# Mutating a minibinder against a VbhA domain protein

The starting design is a 77-residue minibinder that lays two helices and a loop against an antitoxin VbhA domain-containing protein from Pseudomonadota.

Target sequence: MVRSKFDAALEKRDAVKNAEADGLVADSMDVRKALMERVHAGEITLSQAQDELKRIKRNAKKNGLVTRHQAFSRG

Starting binder: SKSDAEKAEALRQIILNEIKSFPVFKDKDISVSVTLKNGKLSVTITIPGSSDKKPKKMLEIILDPIEDLVKQFKEAQ

Predicted starting complex, target first:
């Protein structure tokens, strides 16, 4: 069966989810959820959460990780 | 392979599930519309009460991954 570019994109999403589950993604959905929980708890502001997420992305490579965007863009 | 309608529905469900995975949106009436026609992908996301600065900043943290997903699918056309 011929695999469309659309199906390839779906497979890439699944690969990104697997990489997140393996702890390879710096700015994973779990990290983003944790930041939003801290915002909701009043521990940090939304701007502080955005800055922290930017730092996490910026430091990904030296921590041996990739960003979620990079995981989507590879392939 | 999937028809355009089937592709659009699959992406709609993926986006909706990603947004609703955040507790702040779990009980919200989130609306996602996806159309794919002649290789053109259009996505519209409607979130109740999203007119203020705070909702926009919250959406950036949550929707960055959705925008990456949508961008990947647009480039896959």
């Amino acid at each position: 069966m011929v695999r469309s570019k659309f199906d390839a994109a779906l497979e890439k999403r699944d690969a990104v989810k697997n990489a997140e589950a393996d702890g390879l993604v710096a700015d994973s959905m779990d990290v983003r959820k944790a930041l939003m929980e801290r915002v909701h708890a009043g521990e940090i502001t939304l701007s502080q959460a955005q800055d922290e997420l930017k730092r996490i992305k910026r430091n990904a490579k030296k921590n041996g990780l990739v960003t979620r965007h990079q995981a989507f863009s590879r392939g | 392979s999937k028809s355009d309608a089937e592709k659009a529905e699959a992406l709609r469900q993926i986006i909706l599930n990603e947004i609703k995975s955040f507790p702040v949106f779990k009980d919200k009436d989130i609306s996602v519309s996806v159309t794919l026609k002649n290789g053109k992908l259009s996505v519209t996301i409607t979130i109740p009460g999203s007119s203020d600065k705070k909702p926009k900043k919250m959406l950036e943290i949550i929707l960055d991954p959705i925008e990456d997903l949508v961008k990947q699918f647009k480039e896959a056309q």

Binder F22, in the loop, and I61 and I62, in helix 2, gather around target M36. Binder F73 meets a second patch at target F6, A9 and L10. Binder E18, in helix 1, forms salt bridges with target R13 and R68, and binder D64 with target K57.

All structures and effects come from comparing computational predictions, not from measurement. Each step mutates the template, meaning the best design so far, and mutations always refer to the binder.

## K57T

The binder is altered by K57T, replacing a helix 2 lysine that touches target L46 and Q50 and hydrogen-bonds to S47. Its predicted grip stays about as it was, and the template stands. Threonine keeps only target L46, suggesting that the lysine's polar contacts are dispensable.

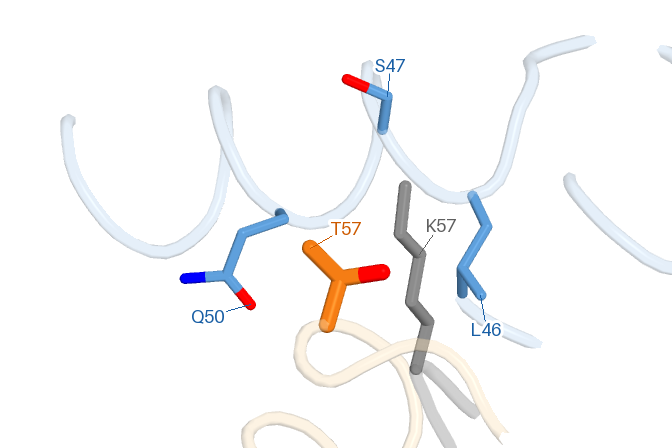
K57T with target L46, S47 and Q50, showing the old side chain in gray, the new in orange and target residues in blue. Throughout, dashed lines are the polar contacts of just the one model drawn; the text counts only contacts that most of the models share.

## F22W/D68L

F22 lies against target M29, R32, K33 and M36, while binder D68, in helix 2, hydrogen-bonds to target H69 and touches F72. Looking at F22W/D68L, the predicted binding verdict is unfavorable. Tryptophan keeps the same neighbors, and leucine adds target R68 but cannot form the hydrogen bond. Either the bulkier ring or the lost bond could be responsible.

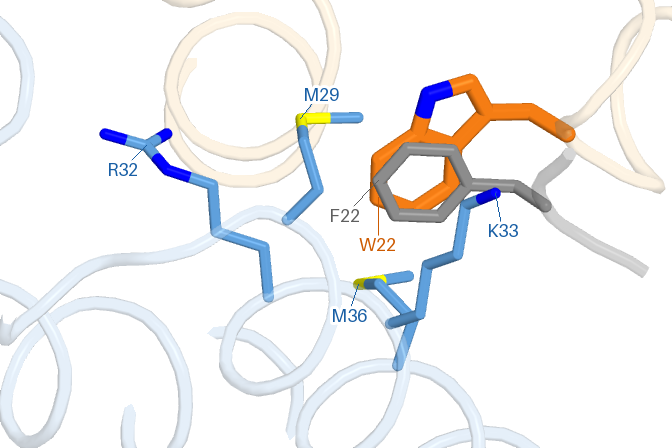
F22W with target M29, R32, K33 and M36.

## A10I

A10, in helix 1, has no steady contact with the target. Probably, going by the prediction, A10I leaves the binder holding more tightly. Isoleucine reaches target F6, and its larger hydrophobic side chain likely covers ring surface that alanine cannot. A10I enters the template.

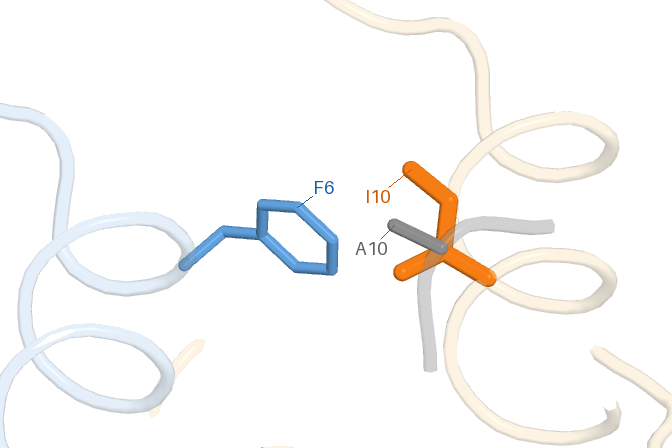
A10I with target F6.

## E60D/P65D

In helix 2, E60 hydrogen-bonds to target Q50 and makes a backbone hydrogen bond with R32, while P65 touches target R32 and R68. The computed annotation for E60D/P65D is roughly affinity-neutral, so the template stays. D60 retains both bonds, and D65 forms salt bridges with target R13 and R68. The cost of taking these charges out of water may offset their attraction.

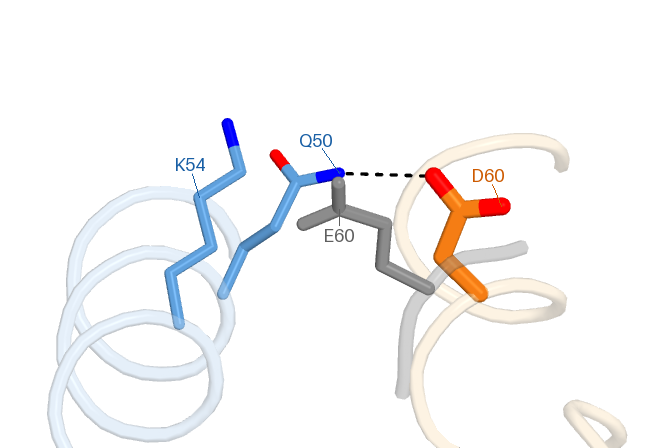
E60D with target Q50 and K54.

## P23D/V24S

Loop residues P23 and V24 rest against target E37 and H40, respectively. On a quick pass, P23D/V24S seems to hurt predicted binding. D23 puts a negative charge beside target E37, and S24 still meets target H40 with less nonpolar surface. Charge repulsion is a plausible cause, though the two effects are not separated.

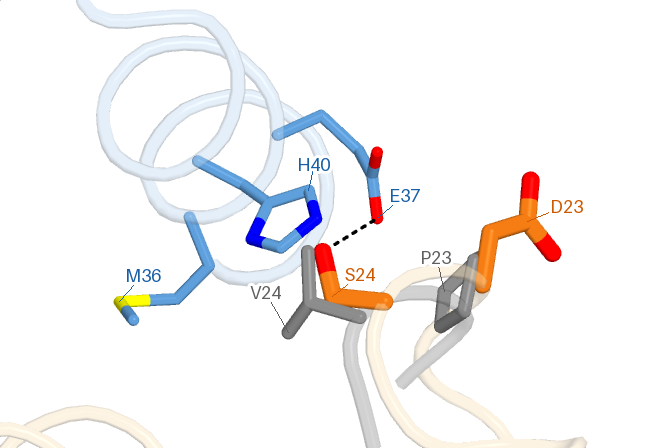
P23D/V24S with target M36, E37 and H40.

## E18W/I61N

E18 pairs with target R13. Binder I61 nestles among target R32, M36, A49, Q50 and L53, with a backbone hydrogen bond to R32. For E18W/I61N, the model expects binding to fall sharply. W18 trades the salt bridge for contact with target M29 and R68, while N61 touches only target M36, L46 and Q50. Breaking a charge pair and placing an amide in a largely hydrophobic pocket may both contribute.

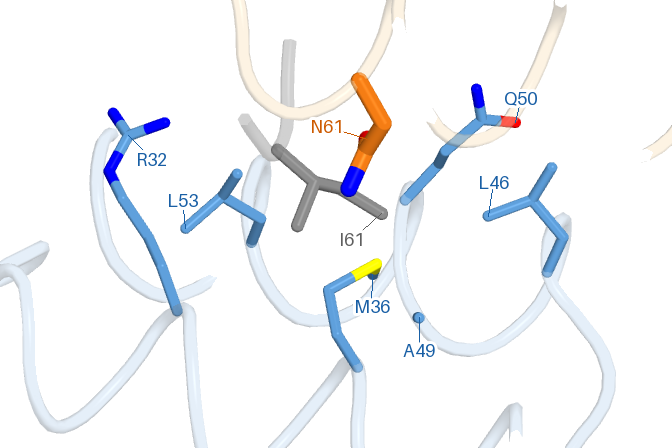
I61N with target R32, M36, L46, A49, Q50 and L53.

## F22W/D64W

The binder is altered by F22W/D64W, replacing the ring beside target M36 and the aspartate that bridges target R32 and K57. Its modelled grip is thereby loosened. W22 again keeps its partners, whereas W64 leans on target R32 and H69 without either salt bridge. The missing charge is a likely cause, although W22 may share the blame.

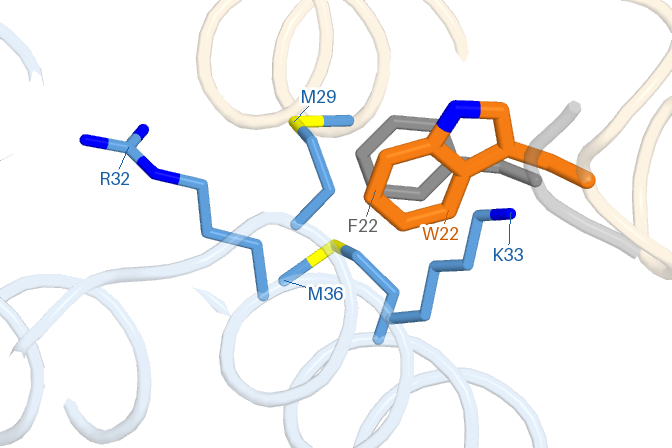
F22W with target M29, R32, K33 and M36.

## I10Y/L69Y

I10 touches target F6, and binder L69, in helix 2, touches target A9 and F72. For I10Y/L69Y, the computed verdict is unfavorable. Y10 moves to target L10, and Y69 keeps only target A9. Each position loses its aromatic partner, which suggests that the pair of tyrosines is too bulky for the earlier fit.

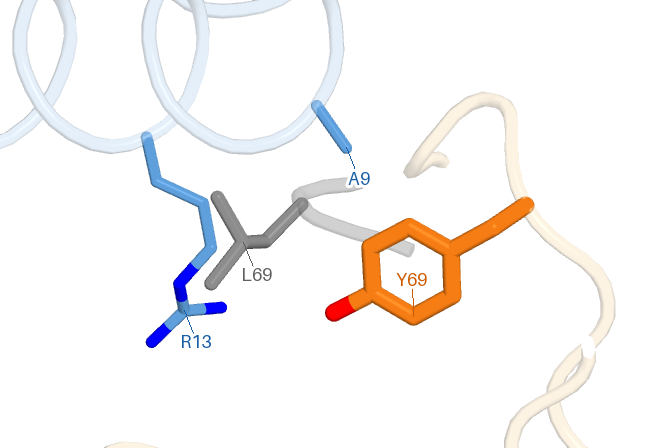
L69Y with target A9 and R13, the old binder overlaid on the new pose.

## F22S/K57L

F22 spans target M29, R32, K33 and M36, and binder K57 lies along target L46, S47 and Q50. Probably, F22S/K57L leaves predicted binding about as tight, and the template is unchanged. S22 retains only target K33, and L57 only target L46. Binder F25 now meets target M36, perhaps making up for the missing ring.

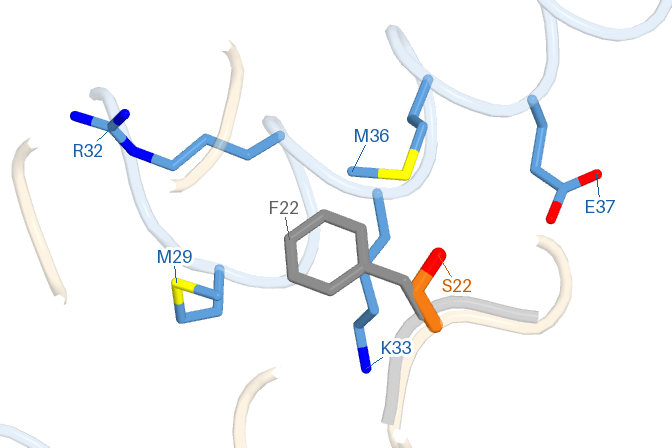
F22S with target M29, R32, K33, M36 and E37.

## D64Y/Q72M

D64 bridges target R32 and K57, while Q72, late in helix 2, touches target A9 and F72. The predicted annotation for D64Y/Q72M is affinity-reducing. Methionine keeps the glutamine's partners, but tyrosine only grazes target R13, R32 and R68. The lost salt bridges look like the stronger explanation.

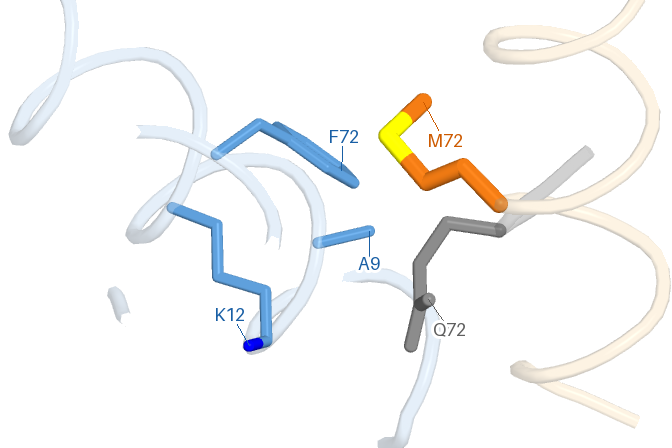
Q72M with target A9, K12 and F72.

## K7A

K7, in helix 1, rests against target F6. At a glance, K7A seems to hurt modelled binding. Alanine still touches that ring, so the contacts alone do not explain the drop. Lysine's long aliphatic stem or its charge may supply something a methyl group cannot.

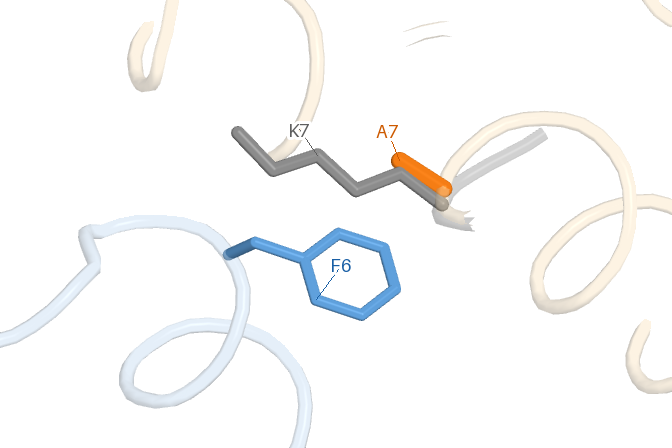
K7A with target F6.

## K2V/I61M

K2, near the binder's N terminus, touches target F6, and I61 occupies the pocket beside target M36. For K2V/I61M, the model expects binding to roughly hold, and neither is carried forward. Valine hardly reaches target F6. Methionine preserves the backbone hydrogen bond with target R32 and contacts L35, M36, L46, A49, Q50 and L53, so the pocket appears to accept another hydrophobic shape.

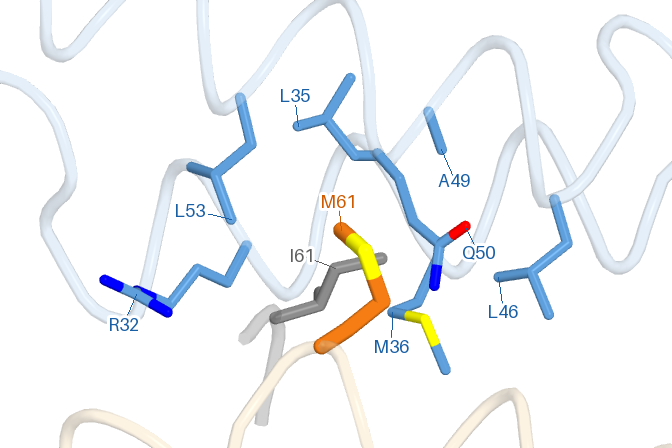
I61M with target R32, L35, M36, L46, A49, Q50 and L53.

## E60Q/L63K

The binder is altered by E60Q/L63K in helix 2, where E60 has hydrogen bonds with target Q50 and R32 and L63 has no lasting target contact. Its predicted grip is thereby tightened, and both mutations join the template. Q60 only brushes target Q50, and K63 finds no steady partner. Elsewhere, binder F25 and M58 reach target M36, and binder K2 pairs with target D7. The benefit may come from a shift in how the binder sits, and cannot be assigned to either mutation.

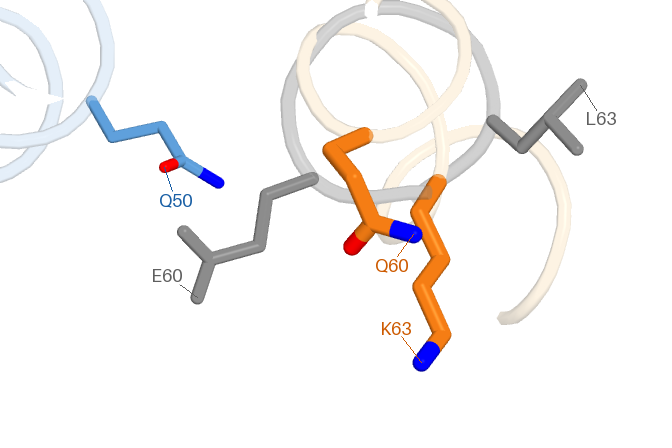
E60Q/L63K with target Q50, the old binder overlaid on the new pose.

## S50G/Q72K

Loop residue S50 makes no steady target contact. Q72 touches target A9, K12 and F72 and hydrogen-bonds to the A9 backbone. Looking at S50G/Q72K, the predicted verdict is favorable, and the pair is carried forward. G50 remains without a partner, and K72 keeps just target A9 and F72. The contacts do not explain the gain, though glycine might ease strain in the loop.

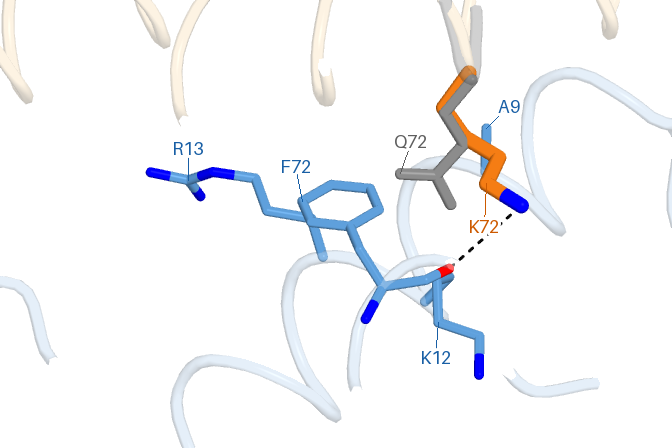
Q72K with target A9, K12, R13 and F72.

## I62T/K72R

I62 sits against target M29 and R32, and binder K72 against target A9 and F72. By the prediction, I62T/K72R probably leaves the binder holding far less tightly. Threonine loses both partners and only skims target M36. Arginine keeps the lysine's partners but comes close to the positive charge of target K12. Lost hydrophobic contact and repulsion could each contribute.

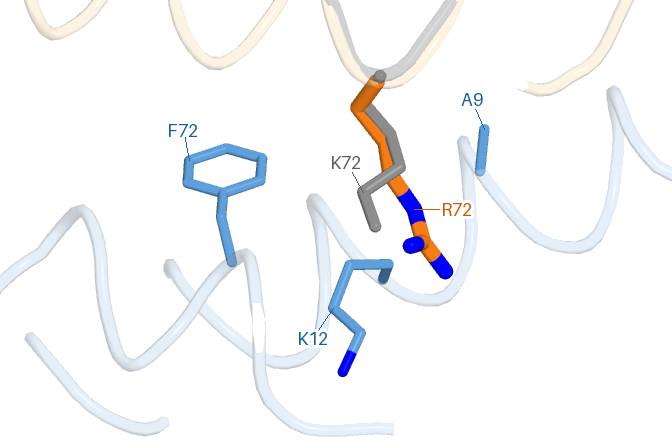
K72R with target A9, K12 and F72.

## S33D/K40N

S33 and K40 lie on the binder's first and second strands, without steady target contacts. The computed annotation for S33D/K40N is about affinity-neutral, so the template stays. Neither replacement engages the target, which likely explains the lack of effect.

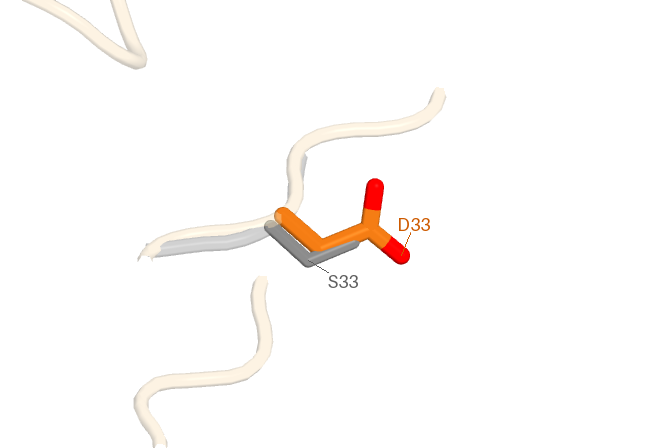
S33D, with no target residue near enough to draw.

## K37D/K40N

Binder K37, on the first strand, is off the interface, as is K40. On a quick pass, K37D/K40N seems neutral for predicted binding and is not kept. The new residues make no steady target contacts either, suggesting that charge here matters little.

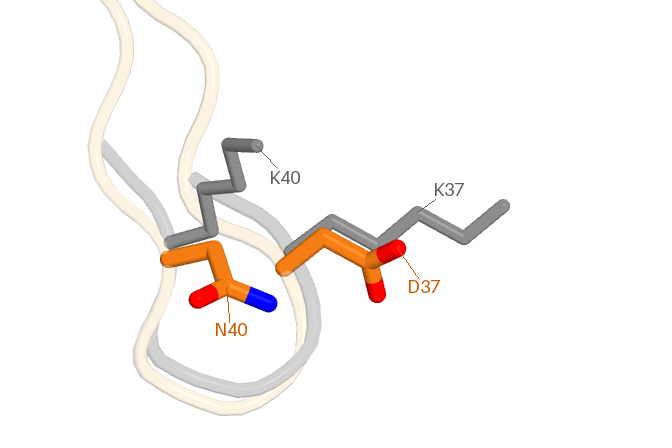
K37D/K40N, with no target residue near enough to draw.

## D64W/D68L

D64 pairs with target R32 and K57, though close to the like charge of target D27, and binder D68 hydrogen-bonds to target H69. For D64W/D68L, the model expects binding to fall steeply. L68 touches target R68, H69 and F72. W64 enters the pocket lined by target L35, M36, L46, A49, Q50 and L53 and also touches R32, with which binder I61 loses contact. The added nonpolar contact apparently cannot repay the lost polar bonds and the disturbance around I61.

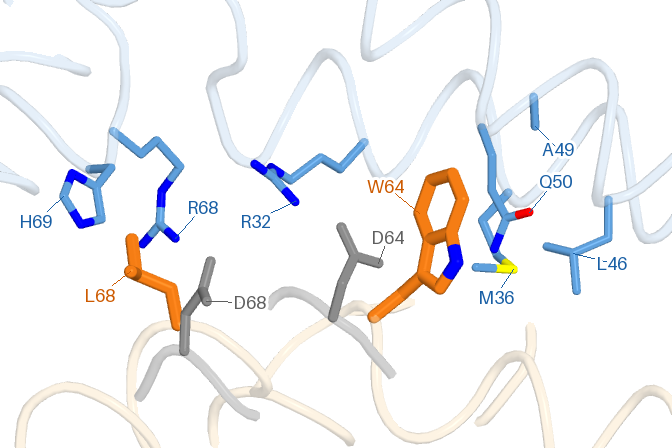
D64W/D68L with target R32, M36, L46, A49, Q50, R68 and H69, the old binder overlaid on the new pose.

## A10I/S50G/E60Q/L63K/Q72K

The best design carries these five mutations. It is predicted to bind far better than the start, and its interface is modelled with confidence.

Final binder: SKSDAEKAEILRQIILNEIKSFPVFKDKDISVSVTLKNGKLSVTITIPGGSDKKPKKMLQIIKDPIEDLVKKFKEAQ

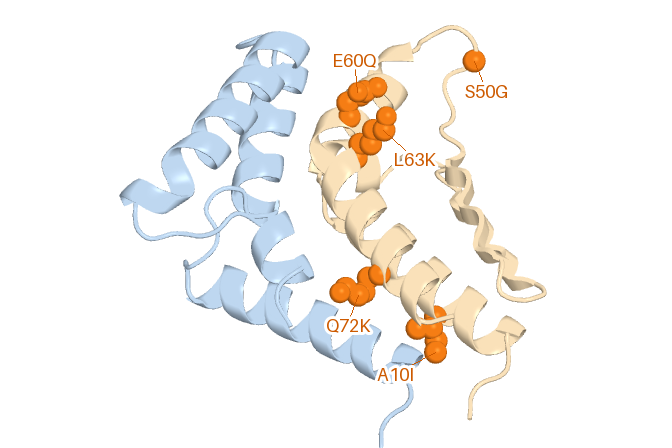
The whole final complex, with the target in pale blue, the binder in pale orange and side chains that differ from the start as orange spheres.

## What the target wants from a binder

The predictions favor covering two hydrophobic patches. Around target F6, they prefer isoleucine to alanine at binder position 10 and lysine to alanine at 7, both tested singly, with binder F73 alongside. Around target M36, they favor isoleucine or methionine at binder position 61 and isoleucine at 62, supported by binder F22, V24, F25 and M58.

They also favor keeping binder E18, D64 and D68 acidic, facing target R13, the R32 and K57 pair, and H69, respectively. E60Q/L63K and S50G/Q72K help as pairs, possibly indirectly. Binder positions 33, 37, 40 and 57 tolerate the substitutions tried, and extra salt bridges from position 65 bring no evident gain.

The predictions argue against aromatics at binder position 64, polar residues at 61 or 62, and new like charges beside target E37 or K12. Designs with tryptophan at binder position 18 or 22, leucine at 68, or tyrosines at 10 and 69 also fare worse. All of these cautions rest on paired mutations, so each position's share remains an inference.